User: The target is a putative 4-hydroxy-4-methyl-2-oxoglutarate aldolase from Bacillota, and the binder is an 89-residue minibinder.

Target sequence: MCIGFRAFLDFERPDPELVESYRGIPSANIGDCVRKMTCMFDGIRSFNKKPLVGTAFTVKVPSGDNLVAQMALDYAKPGDIIVVDGAGYTDRALVGGMMLAYAQERNLGGFVVNGAVRDLDDIKNSPLPVFAKAVTPLGPYRDGPGEVNVPVVCGGQVVMPGDILVGDIDGIVVVPRKDAAKLLNDVHKNLEQEQREIKQMLEGTYTEEEHQEIFTGQFLKRGGSLEKASY

Starting binder: SPPGSGTPAERRVRVLIAVLYILLMNQMYGRLMTDDEIRRTAREEFNAADEDAEQAVRLANAMQADLERRGELLTLAQAIQMVRRARAQ

Structure prediction before any mutation:
């Protein structure tokens, strides 16, 4: 087994029903529940505004080379999110329109690219969500090496094969596989509280005094003071 | 209070609040509530009588379709302002 040319096709996956339980939940709400620790940053953003939920199928490639990312499309299962770690290199695209068409034929769940993509018209018209750092017309080399279903970095976050990814126009949150079932309870409580607050605002039962008690109260508790201006 | 209590004006405002809540939920979660979900929401969350819940179905679907046709989103601030205007009438 040669390091850099390894494909791990058997990894622990979350229950498909558990993955589906995250569909439709805003990434920001999940982000609060993971205590803000696993939200992607570093420029990863949606290029077609399609929501994303699925099991991470990870690919580690050299900067500007997509051989193994192309190969990975044949082994991912329907619904899997292809996470391509190209080390954040944005001068050459790792994913393009032909890969999107093939992934759609195989019912894959979308792409998250730590790098660049191309063929933006195809991306915008695709049903598959595409998240990436950048767009460039320059194509990749196809020489390898690369590894499949190893730990990768994307958006400043470690992504393990089998993690659940949830994405929307705000970005992507990583839900670690081992925590996903337990976290879902916290997510539902968070959603219920937010829904109740919206209801209260519409009904007019959320007052200026309550807002001050919450936020001015925290400011004061932390040693803040309300000062008269001396300038 | 019993379902559907209040003056006709108060009942109309309650229906409006339910509908605006539903529109905001549709936007937040990226999917449309079904007619049954709208009825249940109006009855259970906003204490609507059956006839008011049916009105909520019709109004929510109409307002949702209009927002989609215009390519617009409803903000929470706009929804709050709409309720305030309805109460002032």
């Amino acid at each position: 087994m040669c390091i850099g040319f390894r494909a791990f096709l058997d990894f622990e996956r979350p229950d498909p029903e558990l993955v589906e339980s995250y569909r439709g939940i805003p990434s920001a709400n999940i982000g609060d529940c993971v205590r803000k620790m696993t939200c992607m940053f570093d420029g990863i953003r949606s290029f077609n505004k399609k929501p994303l939920v699925g099991t991470a199928f990870t690919v580690k490639v050299p900067s500007g080379d997509n051989l193994v990312a192309q190969m990975a499309l044949d082994y991912a299962k329907p619904g899997d999110i292809i996470v391509v770690d190209g080390a954040g290199y944005t001068d050459r695209a790792l994913v393009g329109g032909m890969m999107l068409a093939y992934a759609q034929e195989r019912n894959l769940g979308g792409f998250v690219v730590n790098g660049a993509v191309r063929d933006l018209d195809d991306i915008k018209n695709s049903p598959l969500p595409v998240f990436a750092k950048a767009v460039t017309p320059l194509g990749p080399y196809r020489d390898g090496p690369g590894e499949v279903n190893v730990p990768v970095v994307c958006g400043g976050q470690v992504v393990m094969p089998g993690d659940i990814l949830v994405g929307d126009i705000d970005g992507i949150v990583v839900v670690p596989r081992k925590d996903a079932a337990k976290l879902l309870n916290d997510v539902h409580k968070n959603l219920e509280q937010e829904q109740r607050e919206i209801k209260q605002m519409l009904e007019g039962t959320y007052t200026e005094e309550e807002h001050q008690e919450i936020f001015t109260g925290q400011f004061l508790k932390r040693g803040g003071s309300l000062e008269k201006a001396s300038y | 209070s019993p379902p559907g209590s209040g003056t006709p004006a108060e009942r109309r405002v309650r229906v409006l609040i339910a509908v605006l809540y539903i529109l905001l939920m549709n936007q937040m979660y990226g999917r449309l509530m079904t007619d049954d979900e709208i009825r249940r929401t109006a009855r259970e969350e906003f204490n609507a009588a059956d006839e008011d819940a049916e009105q909520a179905v019709r109004l929510a679907n109409a307002m949702q379709a209009d927002l989609e046709r215009r390519g617009e989103l409803l903000t929470l601030a706009q929804a709050i302002q709409m309720v305030r205007r309805a109460r002032a009438q």

How does this design sit?

Model: All structures and effects here come from comparing computed models, not from measurement. The binder lies against a target helix spanning L191 to E203. On the binder's first helix, I17, Y21, L24, M25 and M28 cover the target's stretch from E194 to E203, including the hydrophobic I198 and L202. Binder Y29 rests on target P26 and L191 and hydrogen-bonds to Q195. From the second helix, E45 and F46 meet target K199. From the fourth, L76 and I80 touch target M201, and R87 hydrogen-bonds to the target backbone at E203.

User: Calling the best design so far the parent, evaluate how L24T/E45Q/F46I/I80K affects the binder.

Model: It is predicted to fall far below the parent. The mutant has no reliable pose, so its contacts are unknown. Hydrophobic side chains facing target L202 and M201 become polar or charged, a plausible cost, but no single change can be blamed.

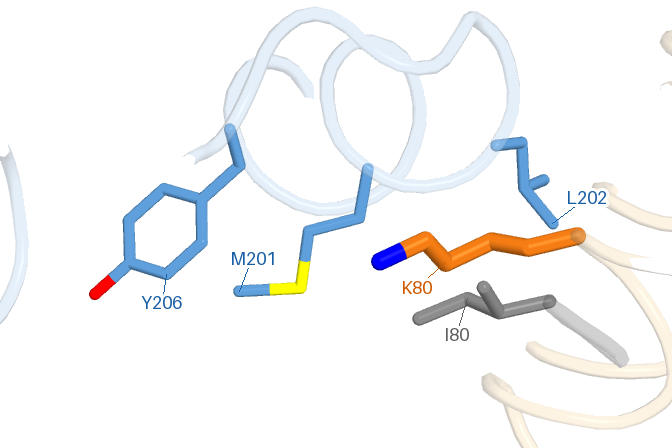
I80K near target M201, L202 and Y206, with the old side chain gray, the new one orange and target residues blue. Only one of the repeated predictions is pictured each time, with dashes for its possible hydrogen bonds; the text goes by what most predictions agree on, which may be fewer bonds.

User: Does L24Y reduce predicted binding?

Model: No, it increases it. On the first helix, leucine touches target L202, whereas tyrosine lies against I198. The broad ring may cover this hydrophobic patch more fully. This mutant becomes the parent.

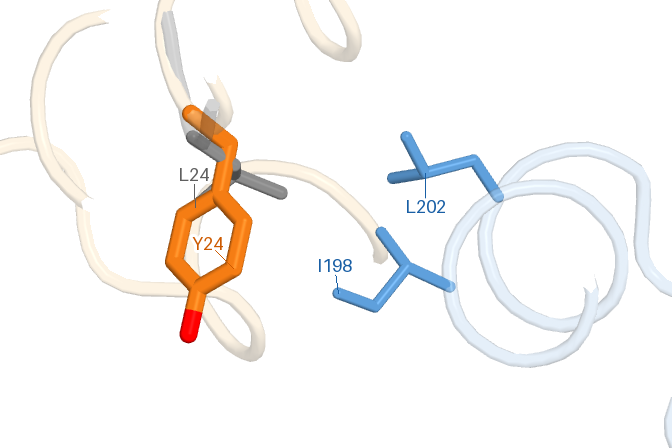
L24Y with target I198 and L202.

User: Up, down or flat: binding after R85E?

Model: Flat in the prediction, so the parent stays. Neither side chain at this fourth-helix position makes lasting contact with the target, which may be why reversing the charge matters little.

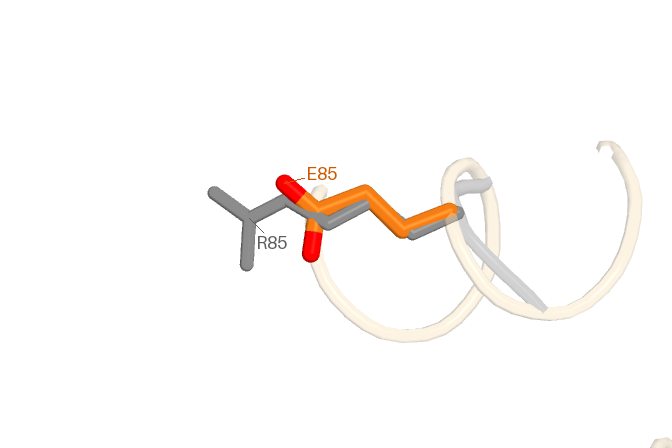
R85E, with no target residue close enough to draw.

User: With Y21M/Y24L/F46K/R87Y, does the binder become less sticky?

Model: Yes, far less sticky in the model, and the parent stays. M21 spreads across target Q195, I198, K199 and L202, but L24 only grazes I198. K46 loses the contact with target K199, which shares its charge, and Y87 loses the hydrogen bond to E203. Binder E45 trades its backbone hydrogen bond for a salt bridge with K199, evidently too little to compensate.

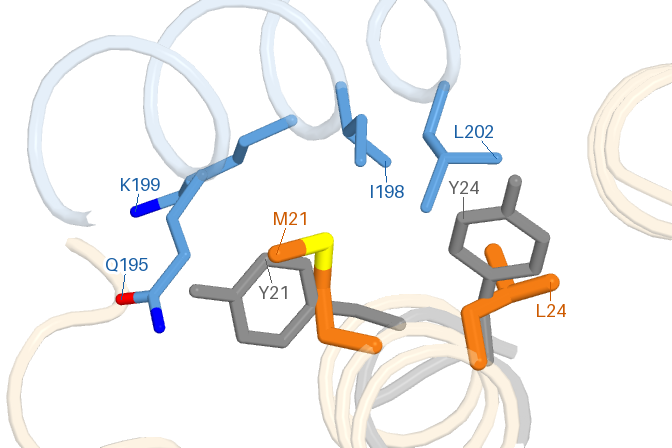
Y21M and Y24L with target Q195, I198, K199 and L202.

User: Evaluate L20V against the parent.

Model: It probably matches the parent, which stays. On the first helix, valine sits against target L202, which leucine only brushes. Binder Y21 gains target I198 while binder L76 loses L202, so the shifts may cancel.

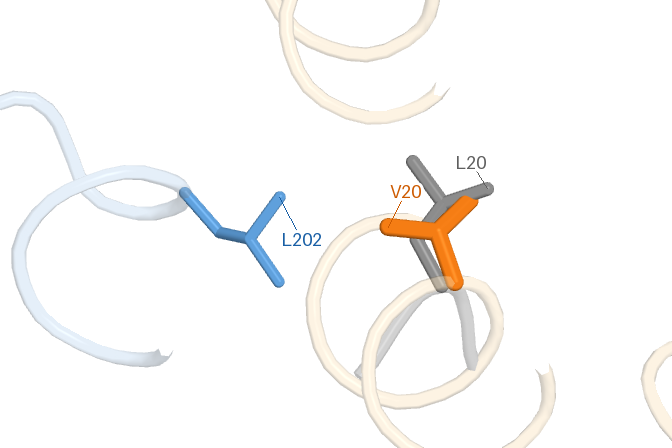
L20V with target L202.

User: Does I17R/M25L/Y29R/A79S reduce binding?

Model: Yes, predicted binding drops sharply, so these changes are discarded. R17 adds a salt bridge to target E203, and S79 skims L202 as alanine does. But L25 loses target I198, and R29 gives up tyrosine's seat on P26 and L191 and its hydrogen bond to Q195. The lost packing may outweigh the added charge pairing.

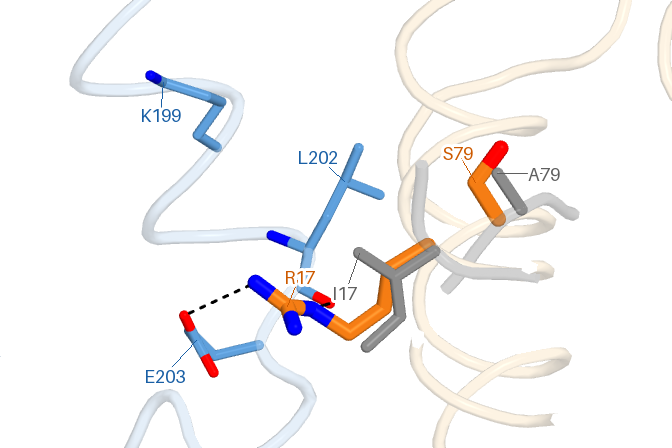
I17R and A79S with target K199, L202 and E203.

User: Up, down or flat after Y21L?

Model: Down, by prediction, and Y21 stays. Tyrosine lies across target K199 and L202, while leucine reaches only I198. Binder M25 also loses I198, and L76 loses L202. The ring seems to support its neighbors' packing as well as its own.

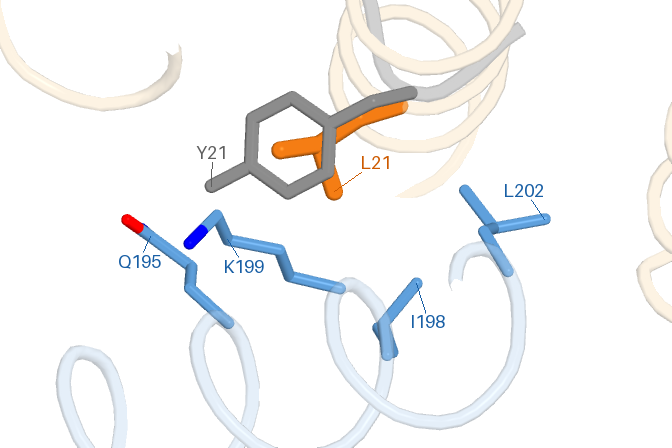
Y21L with target Q195, I198, K199 and L202.

User: Does A79W make the binder less sticky?

Model: Yes, it is expected to be much less sticky, so A79 stays. Tryptophan, like alanine, makes only glancing contact with target L202, and nearby binder L76 loses both M201 and L202. The bulky ring probably disturbs how the fourth helix sits.

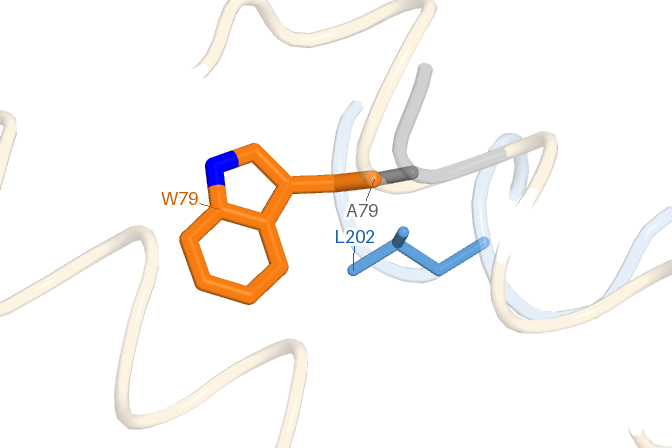
A79W with target L202.

User: How does L76F compare with the parent?

Model: It probably underperforms, and the parent stays. Phenylalanine keeps target M201 and L202 and adds I198, but binder I80 loses M201. The ring may crowd out its neighbor, though the contacts alone don't settle it.

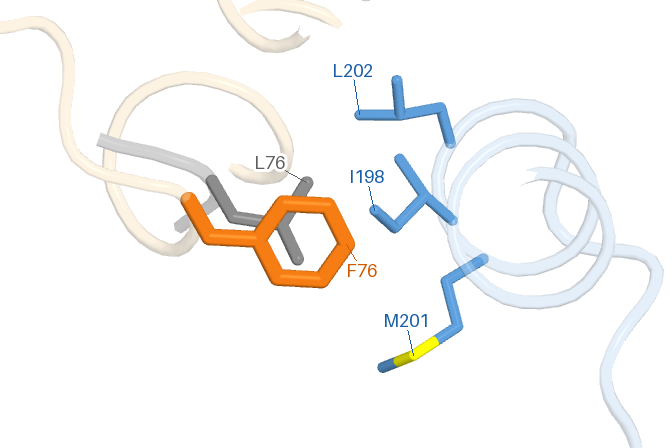
L76F with target I198, M201 and L202.

User: Does Y24L/L73N/I80A/R85E reduce binding?

Model: Yes, the prediction is weaker binding, so none carries forward. L24 shifts from target I198 back to L202, undoing the earlier gain, and the short A80 loses M201. Both are plausible costs. Loop position 73 makes no stable target contact either way, and R85E is neutral alone.

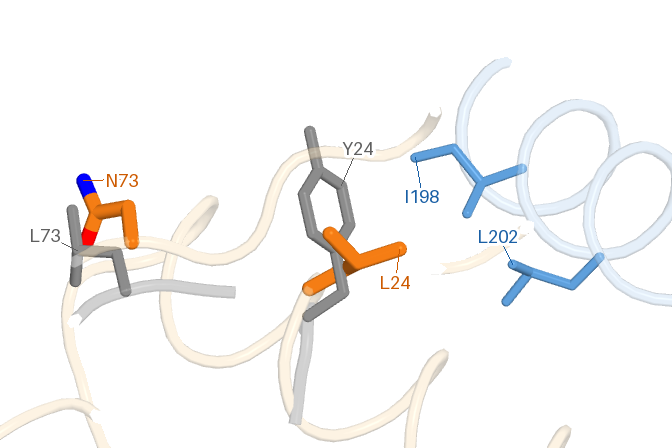
Y24L and L73N with target I198 and L202.

User: Up, down or flat after L20F/Y21D/M25V/F46G?

Model: Far down in the prediction, leaving the parent in place. No dependable pose emerges. Side chains covering target I198, K199 and L202 shrink or vanish, and aspartate brings charge to a largely hydrophobic patch, but these effects cannot be separated.

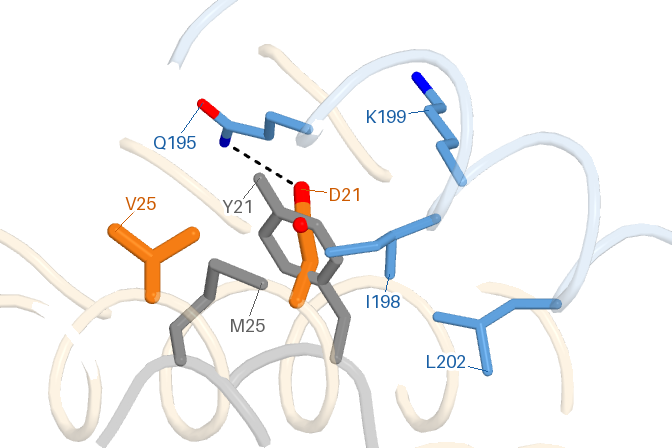
Y21D and M25V with target Q195, I198, K199 and L202.

User: With A79S alone, is the binder less sticky?

Model: No, it is modelled as about equally sticky, and the parent stays. Serine skims target L202 just as alanine does. Together with A79W, this suggests that size matters more here than polarity, and that the drop with I17R/M25L/Y29R/A79S comes mainly from the other changes.

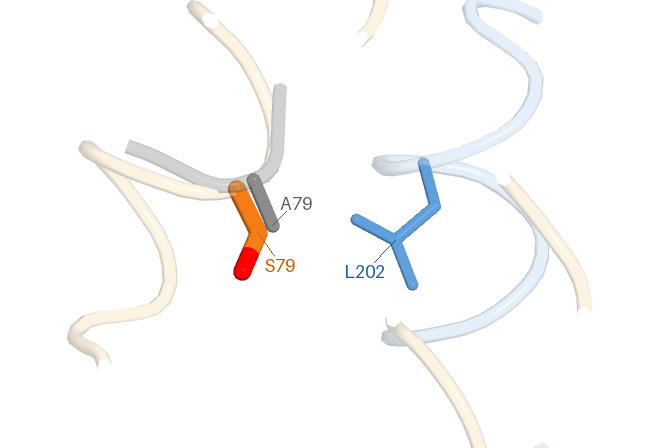
A79S with target L202.

User: Evaluate E45D against the parent.

Model: It probably matches the parent and is not kept. The hydrogen bond to target K199 persists. It involves backbone atoms, which may explain why side-chain length makes little difference.

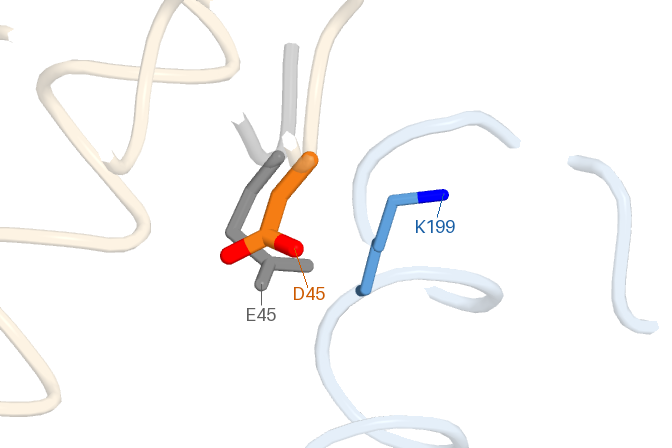
E45D with target K199.

User: Does M28K/E45Q/A49S/I80M reduce binding?

Model: No, predicted binding increases, and this mutant becomes the parent. In the previous parent, M28 lies against target P26 and E194. Lysine keeps P26 and forms a salt bridge with E194, suiting a spot that is both nonpolar and acidic. Q45 retains the backbone hydrogen bond to K199, M80 still touches M201, and S49 sits in a loop without steady target contact. The salt bridge is a tempting explanation, but no mutant isolates it.

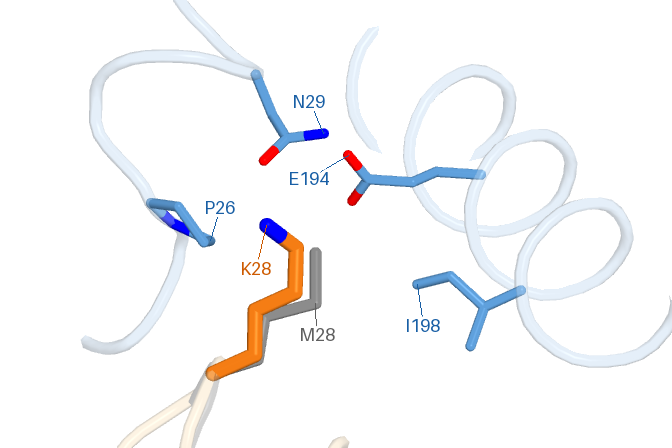
M28K with target P26, N29, E194 and I198.

User: Up, down or flat after K28T/Y29L/L76N/R87K?

Model: Predicted binding is far down, and the parent stays. The model cannot place this mutant with confidence. The changes remove the charge paired with target E194 and the hydroxyl available to Q195, put a polar group where M201 and L202 meet the binder, and alter the partner of E203. Any could contribute.

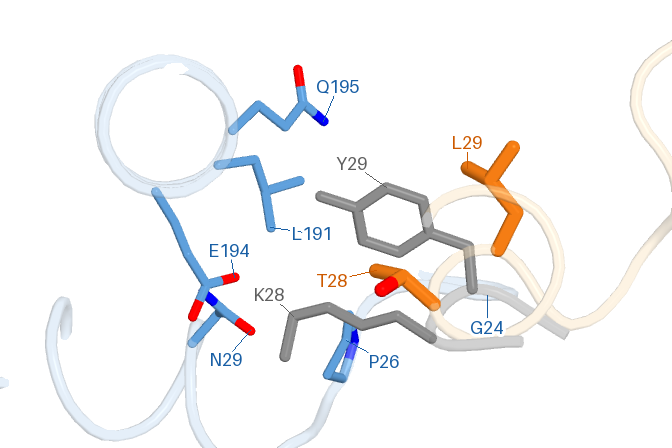
Y29L and K28T, laid onto the earlier design's pose, with target G24, P26, N29, L191, E194 and Q195.

User: With M25K/K28Y/L76N/R87Y, does the binder become less sticky?

Model: Yes, far less sticky by prediction, so the parent stays. Again the pose is too uncertain to read. Charged or polar residues replace those facing target I198, M201 and L202, and the basic partners of E194 and E203 are gone. L76N appears in both this mutant and the previous one, but never alone.

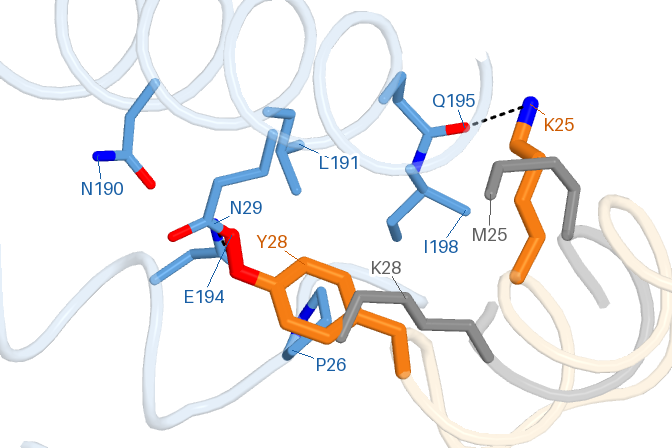
K28Y and M25K with target P26, N29, N190, L191, E194, Q195 and I198.

User: Which design is best overall?

Model: The one carrying L24Y/M28K/E45Q/A49S/I80M. It is predicted to bind far better than the start, with a confidently modelled interface.

Final binder: SPPGSGTPAERRVRVLIAVLYILYMNQKYGRLMTDDEIRRTAREQFNASDEDAEQAVRLANAMQADLERRGELLTLAQAMQMVRRARAQ

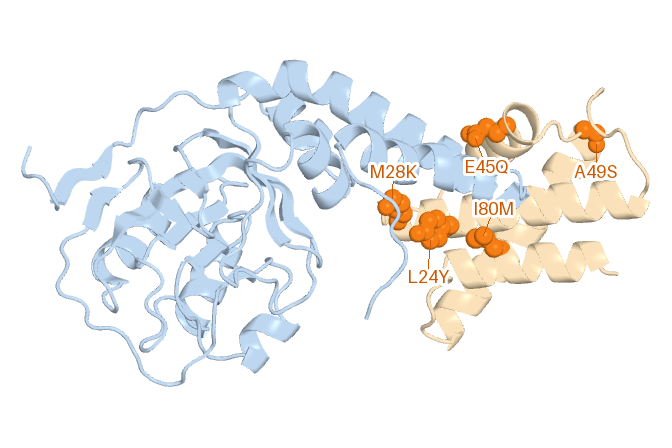
The final complex, with the target pale blue, the binder pale orange and side chains that differ from the start as orange spheres.

User: What does this target want from a binder?

Model: The predictions favor fitted hydrophobic cover over target I198, M201 and L202. On the binder, single changes support tyrosine over leucine at 21 and 24, leucine over phenylalanine at 76, and a small residue at 79.

Other preferences are less certain because they come from combined changes. These are nonpolar I17, M25 and M80 around that patch, Y29 at target P26, L191 and Q195, F46 against K199, and R87 at the backbone of E203. The best design also pairs binder K28 with target E194. Positions 20, 45 and 85 tolerate the single changes tried.

The predictions argue against added bulk at 76 or 79, and against replacing several packing residues with small or polar ones. An extra salt bridge does not appear to make up for lost packing.